The surface this nanobody covers is mostly loop, edged by a little helix and strand. It belongs to a WbuC-family cupin fold metalloprotein from Bacteroidales. The structures and binding effects described here may be plausible, but all are computed rather than measured.

The target sequence: MLLDNEFINSLLDRAKESPRLRQHYDLRNSAADTSQRMLNALLPGTEVAIHRHEETAETVVCLMGKLEEVIYEEVEEGNGQPTFREVSRQLLSPAEGKYGMQIPAGVWHTVHVIEPSVIFEAKDGAYKG

The starting nanobody: QVQLQESGGGLVQAGGSLRLSCAASGTGFYITVMGWYRQAPGKEREFVAAIANRGRTKYADSVKGRFTISRDNAKNTVYLQMNSLKPEDTAVYYCAVWADGYDDWGEKVYWGQGTQVTVSS

Co-folded model of the target and the binder:
Amino acid sequence: MLLDNEFINSLLDRAKESPRLRQHYDLRNSAADTSQRMLNALLPGTEVAIHRHEETAETVVCLMGKLEEVIYEEVEEGNGQPTFREVSRQLLSPAEGKYGMQIPAGVWHTVHVIEPSVIFEAKDGAYKG
Amino acid sequence: QVQLQESGGGLVQAGGSLRLSCAASGTGFYITVMGWYRQAPGKEREFVAAIANRGRTKYADSVKGRFTISRDNAKNTVYLQMNSLKPEDTAVYYCAVWADGYDDWGEKVYWGQGTQVTVSS
Repeated sequence: MLLDNEFINSLLDRAKESPRLRQHYDLRNSAADTSQRMLNALLPGTEVAIHRHEETAETVVCLMGKLEEVIYEEVEEGNGQPTFREVSRQLLSPAEGKYGMQIPAGVWHTVHVIEPSVIFEAKDGAYKG
Repeated sequence: QVQLQESGGGLVQAGGSLRLSCAASGTGFYITVMGWYRQAPGKEREFVAAIANRGRTKYADSVKGRFTISRDNAKNTVYLQMNSLKPEDTAVYYCAVWADGYDDWGEKVYWGQGTQVTVSS
């Protein structure tokens, strides 16, 4: 199957209908695939939880659009919930020559979507749930 | 897991008002969107309204101006204020909650058991 503009735009159309304003597409051969690969179509206004992947680095490539990868550090847990402080943010925009980034294992991050975007994401190892 | 408790349904005359609520409980999830769907007899479940953590709202065209969605993030509770009710609003209303796991693949939607809203003419 070809990842062309028609396919990419179809994911964006599905994201527009989603209450979360985003839509993933699984590129694995099966759930047991030893690499995790997917596309994510994301619209401005989508809210992605600050999260991390404890055992795997993540490669993100922006195929279309404009978004920021925002990096945090965990601070203060006095009330039993993590509090986060922004450390940096990196723009991904193919039109501006900023194509992708590597996020190390264990690093807290999220995305801030500026324009309708489609990213490719890859991580090591089978998806564990 | 996320468990949902809906309340506030019932019988009301056309032109009246009802307020639905849905409290989410459970462990370890970050709830991103809360919302409402409805299903009338013999019809497909349809979207009514949704609200994100930061307050972004979305409404079906058929309820705009009559329904207001809100949420209390401290209580993980979503509310649907339904004004100017019409017989066409008669349905089972389902709470829907989108919860992220701590993984990009962990997208999950949880559904309530439903609460009946009946609008008499």

Residues are numbered sequentially along each chain, not by an antibody scheme. Each design mutates the baseline, meaning the best design so far.

## Design 1: Two aromatics

How does Y30→S/W105→L change binding? It leaves predicted binding about as is, so the starting nanobody remains the baseline.

In CDR1, Y30 rests against target A49, which serine only grazes. In CDR3, W105 spreads over target D26, R28, Q36, R37, M38 and Y127 and hydrogen-bonds to Q36. Leucine keeps just the packing against Q36, M38 and Y127, while binder K58 gains a hydrogen bond to the backbone of target E17. The tryptophan's broad footprint seems dispensable in this pose.

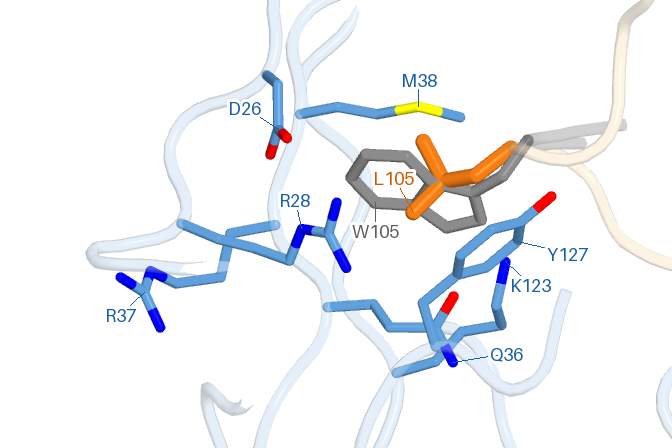
W105→L near target Q36, M38 and Y127, with the old side chain gray, the new one orange and target residues blue. These views use one predicted model apiece and draw its polar contacts as dashes; the text follows the consensus of the predictions, so the two can differ.

## Design 2: Charge reversal in CDR2

Should we expect Y30→V/R56→E to keep, gain or lose binding? It is predicted to lose binding.

Valine preserves the contact with target A49, so suspicion falls on binder position 56. The arginine there hydrogen-bonds to the backbone of target P19 and G45 and lies against L21 and G45. Glutamate cannot donate those bonds and hardly reaches that surface. New hydrogen bonds from binder K58 and D100 apparently fail to compensate.

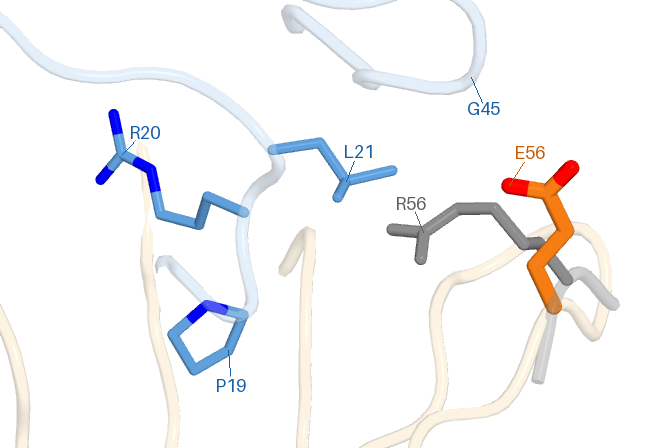
R56→E beside target P19, L21 and G45.

## Design 3: Two basic residues

True or false: would R56→M/K58→H cost the nanobody some binding? True, and the predicted loss is large.

In the baseline, R56 bonds to the target backbone at P19 and G45, and K58 does so at K16. Long, positive side chains suit exposed carbonyl oxygens, and methionine and histidine are probably poor substitutes. The variant cannot be placed reliably, so this inference rests on the old contacts.

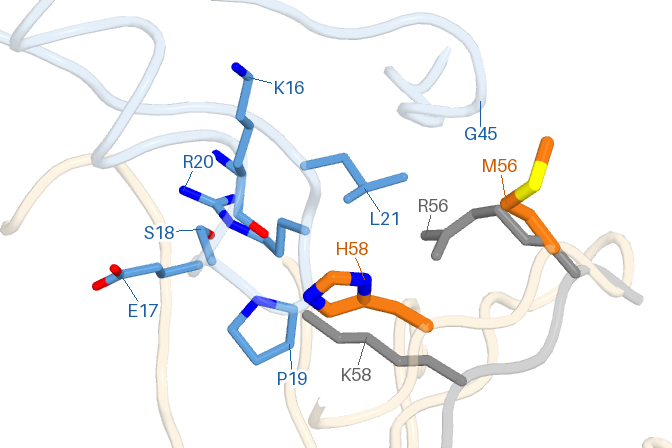
R56→M/K58→H near target K16, P19 and G45.

## Design 4: Leucine and arginine in CDR3

Does D100→L/Y102→R reduce the nanobody's hold on the target? Yes, the modelled hold is reduced.

Binder D100 forms salt bridges with target R20 and R22, while Y102 only brushes target H51 and H53. Neither replacement finds a lasting contact. The pose shifts, bringing binder F47 to target P19, A52 to target E47 and E107 to target R22, but this seemingly does not repay the lost salt bridges.

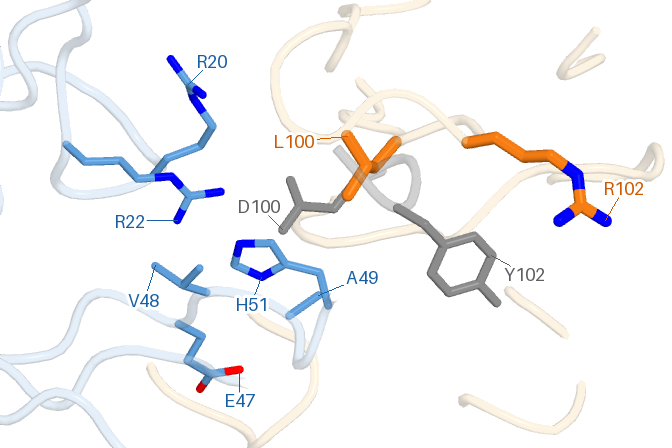
D100→L/Y102→R near target R20, R22 and H51.

## Design 5: Two aspartates

What does D100→K/D104→N do to binding? It sharply erodes predicted binding.

No dependable pose emerges. Asparagine should relieve the like-charge pairing of binder D104 with target E121, so the likelier culprit is lysine, which puts a positive charge where D100 pairs with target R20 and R22.

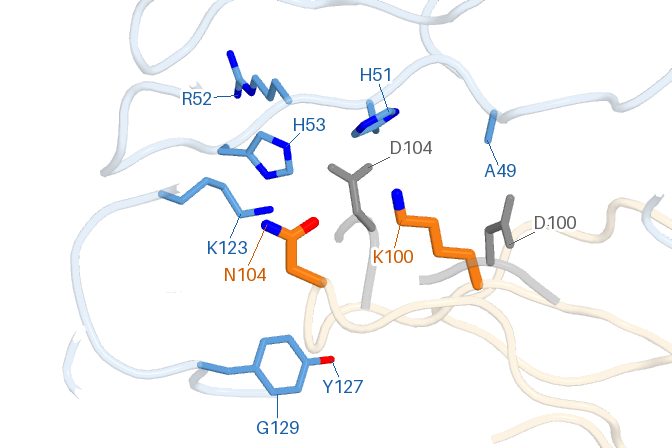
D100→K/D104→N laid onto the baseline's pose, near target A49, H51, R52 and Y127.

## Design 6: Neighbors in CDR3

Is D104→R/W105→L expected to keep, gain or lose binding? It is expected to keep it, and the baseline stays.

R104 turns the repulsion with target E121 into salt bridges with target E58 and E121. Meanwhile, L105 retains only target M38 and Y127 from the tryptophan's footprint. The effects may cancel, or neither may matter much.

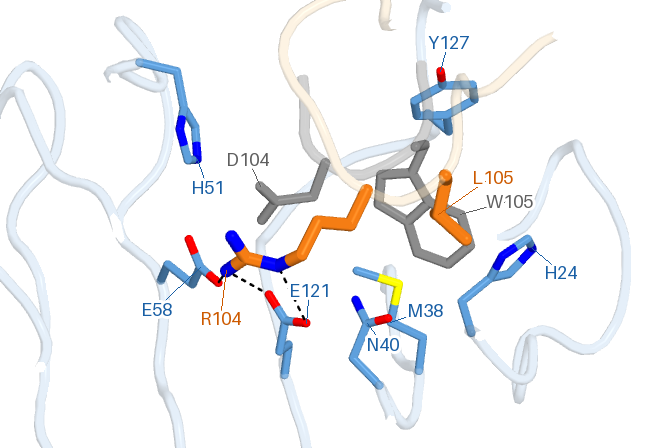
D104→R/W105→L beside target M38, E58, E121 and Y127.

## Design 7: An aspartate and a proline

Is it true that R54→D/G106→P costs binding? Yes, much of the predicted binding is lost.

Binder R54 lies against target E47 and hydrogen-bonds to it through its own backbone, so aspartate would put two acids together. G106 has no regular partner, but proline could restrict the shape of CDR3. Either may contribute, and there is no trustworthy pose to inspect.

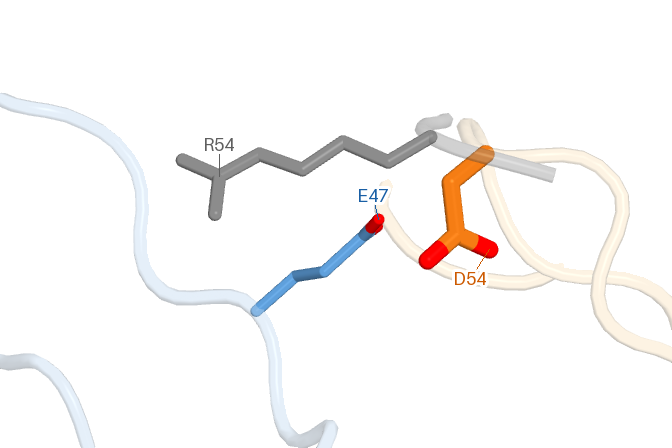
R54→D next to target E47.

## Design 8: Larger side chains in two loops

Does N53→R/D100→W loosen the hold? No, the predicted hold becomes firmer, and this is the new baseline.

Binder position 53 keeps its backbone hydrogen bond to target E47. W100 gives up the aspartate's salt bridges and settles against target V48, A49 and H51, a patch that plausibly suits a broad ring.

The pose shifts too. Binder E107 now pairs with target R22 and framework F47 meets target P19, while W105 loses its hydrogen bond to target Q36 and its contact with R37. The tryptophan looks influential, though neither mutation is tested alone.

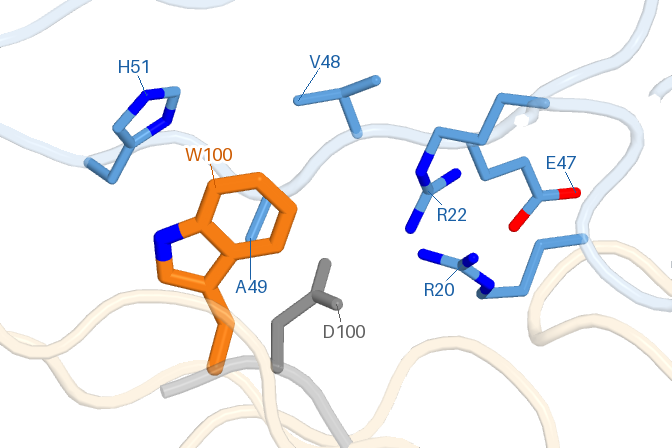
D100→W among target R20, R22, V48, A49 and H51.

## Design 9: The middle of CDR3

How does Y102→R/D103→I affect binding? It boosts predicted binding, and both mutations join the baseline.

Beforehand, Y102 leans on target W108 and D103 scarcely reaches target R52. Now R102 lies against target F84 and W108, hydrogen-bonds to the backbone of I50 and pairs backbone to backbone with R52. Binder I103 nestles against target R52, E54 and W108, and D104 gains bonds to the backbone of target R52 and E54.

The same arginine finds no steady partner in design 4, so its value probably depends on its neighbors.

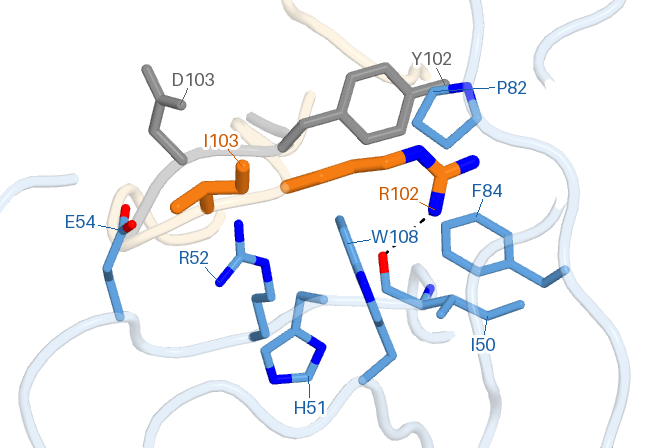
Y102→R/D103→I beside target I50, R52, E54, F84 and W108.

## Design 10: Leucine and tryptophan

Would F29→L/R102→W keep, gain or lose binding? It is predicted to lose binding.

Binder F29 only skims target Q81, so leucine gives up little visible contact. W102, however, loses the arginine's hydrogen bonds and merely brushes target R52. The pose shifts, and binder I103 and D104 also let go of R52, suggesting that the bulky ring unseats this stretch of CDR3.

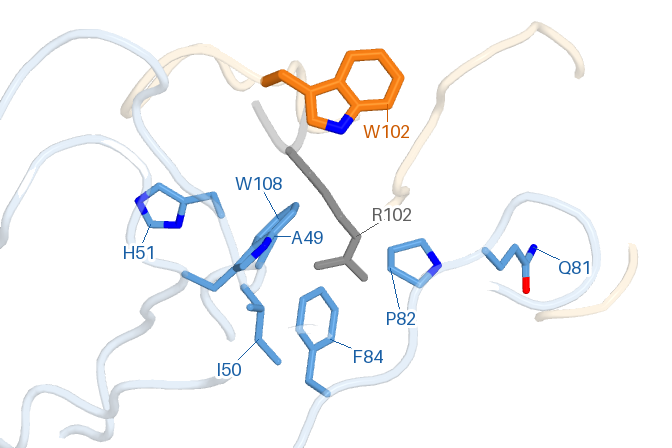
R102→W near target I50, F84 and W108.

## Design 11: Positions 33 and 101

True or false: does V33→L/G101→K sacrifice binding? False; it gains predicted binding and becomes the baseline.

Like valine, L33 sits against target P19 and R20, perhaps filling the space better. K101 makes no persistent contact. Binder R56 gains a bond to the backbone of target G45 and K58 meets target P19, while binder A50 and K108 lose their packing against target P19 and G129, respectively. These trades do not clearly explain the gain.

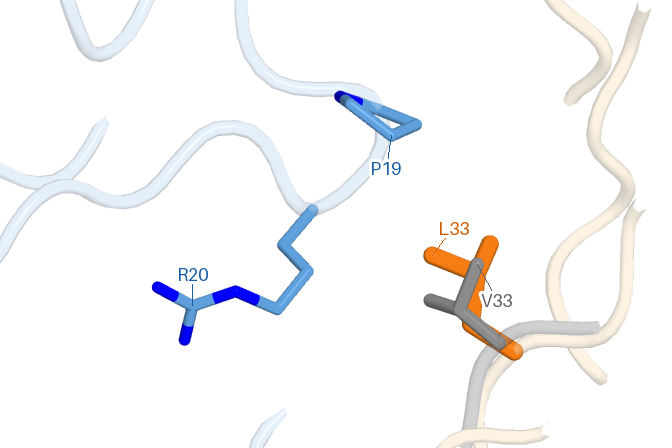
V33→L against target P19 and R20.

## Design 12: Two charged residues

Does R54→G/E107→W weaken the grip on the target? Yes, the predicted grip is far weaker.

The variant has no reliable pose. In the baseline, E107 forms salt bridges with target R20 and R22, as D100 originally does, and tryptophan cannot supply that charge. Glycine also removes the side chain lying against target E47, so the blame may be shared.

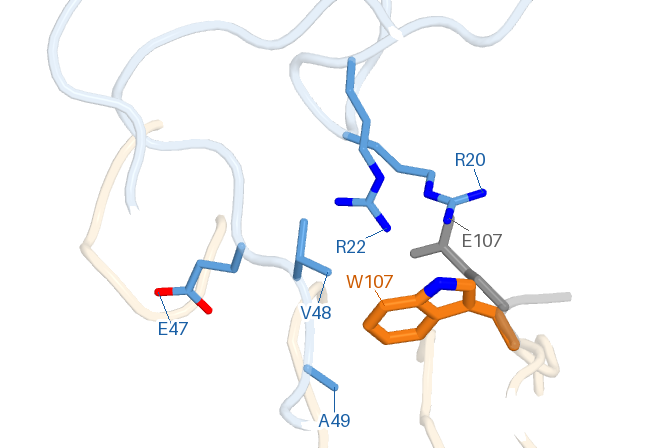
E107→W near target R20 and R22.

## Design 13: Smaller side chains

What happens to binding with T32→S/R54→G? Predicted binding erodes.

Binder position 32 is marginal with either residue. G54 keeps the backbone hydrogen bond to target E47 but loses the packing, which suggests that the arginine side chain matters. The loss is milder than in design 12, which shares this glycine, pointing to an additional cost from E107→W there.

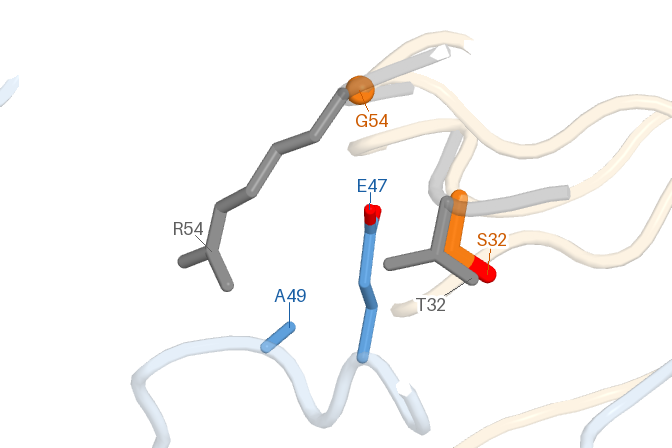
T32→S/R54→G near target E47 and A49.

## Design 14: Charge reversal in CDR3

Is G55→S/R102→D likely to keep, gain or lose binding? It is predicted to lose a great deal.

Binder position 55 has no steady partner before or after. D102 forfeits the arginine's contacts with target I50, R52, Q81, F84 and W108, and binder I103 and D104 again release R52. Aspartate is probably too short, and its side chain cannot donate hydrogen bonds.

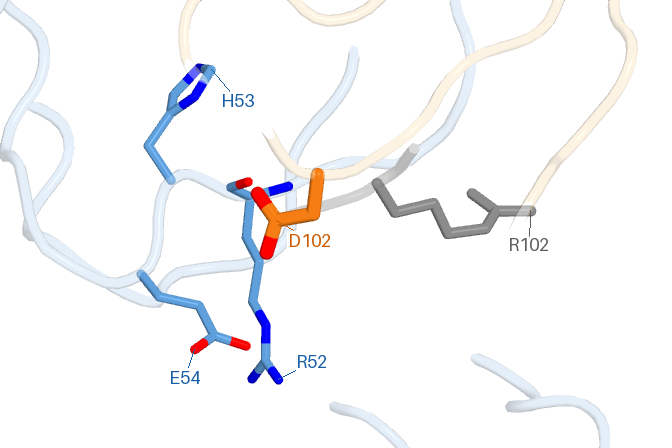
R102→D near target R52, H53 and E54, with the old binder laid onto the new pose.

## Design 15: Hydrophobic swaps

Is it true that A50→F/W100→L gives up binding? Yes, and the computed loss is large.

No convincing pose is found. Leucine probably covers target V48, A49 and H51 less well than tryptophan, while phenylalanine may crowd the spot where binder A50 grazes target P19. The two effects cannot be separated.

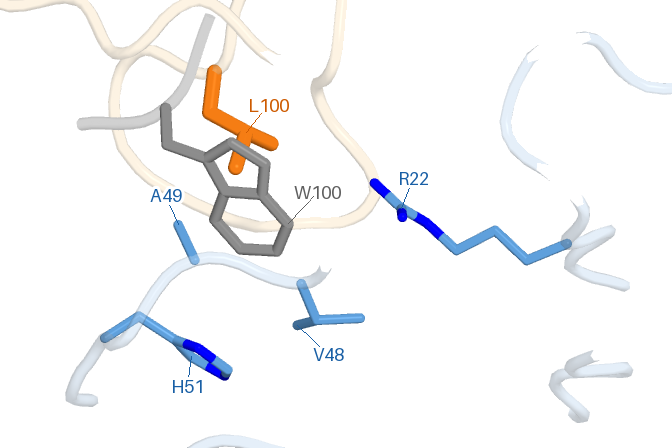
W100→L beside target V48, A49 and H51.

## What this target wants

The best overall is design 11, which carries V33→L/N53→R/D100→W/G101→K/Y102→R/D103→I. It is predicted to bind far better than the start, with a confidently modelled interface.

Its sequence: QVQLQESGGGLVQAGGSLRLSCAASGTGFYITLMGWYRQAPGKEREFVAAIARRGRTKYADSVKGRFTISRDNAKNTVYLQMNSLKPEDTAVYYCAVWAWKRIDWGEKVYWGQGTQVTVSS

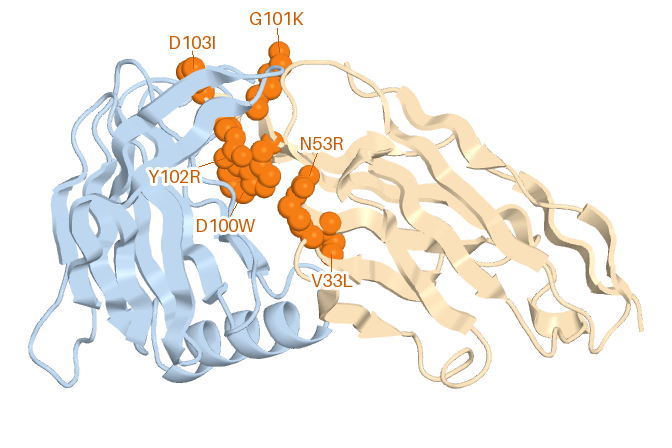
The final complex, with the target pale blue, the binder pale orange and the side chains that differ from the start as orange spheres.

In CDR3, the predictions favor a broad aromatic at 100 against target V48, A49 and H51. Alongside it, they favor arginine at 102 and isoleucine at 103, packed against target W108 while the binder backbone pairs with target R52. They also favor an acid facing target R20 and R22, supplied first by D100 and finally by E107.

Elsewhere, they favor hydrophobic L33, F47 and W98 around target P19, and long basic side chains in CDR2: R54 against target E47, with R56 and K58 bonding to the target backbone.

Since mutations come in pairs, the warnings are inferences. The predictions argue against acids at binder positions 54, 56 and 102, glycine at 54, leucine or lysine at 100, tryptophan at 102 or 107, and replacing R56 and K58 together.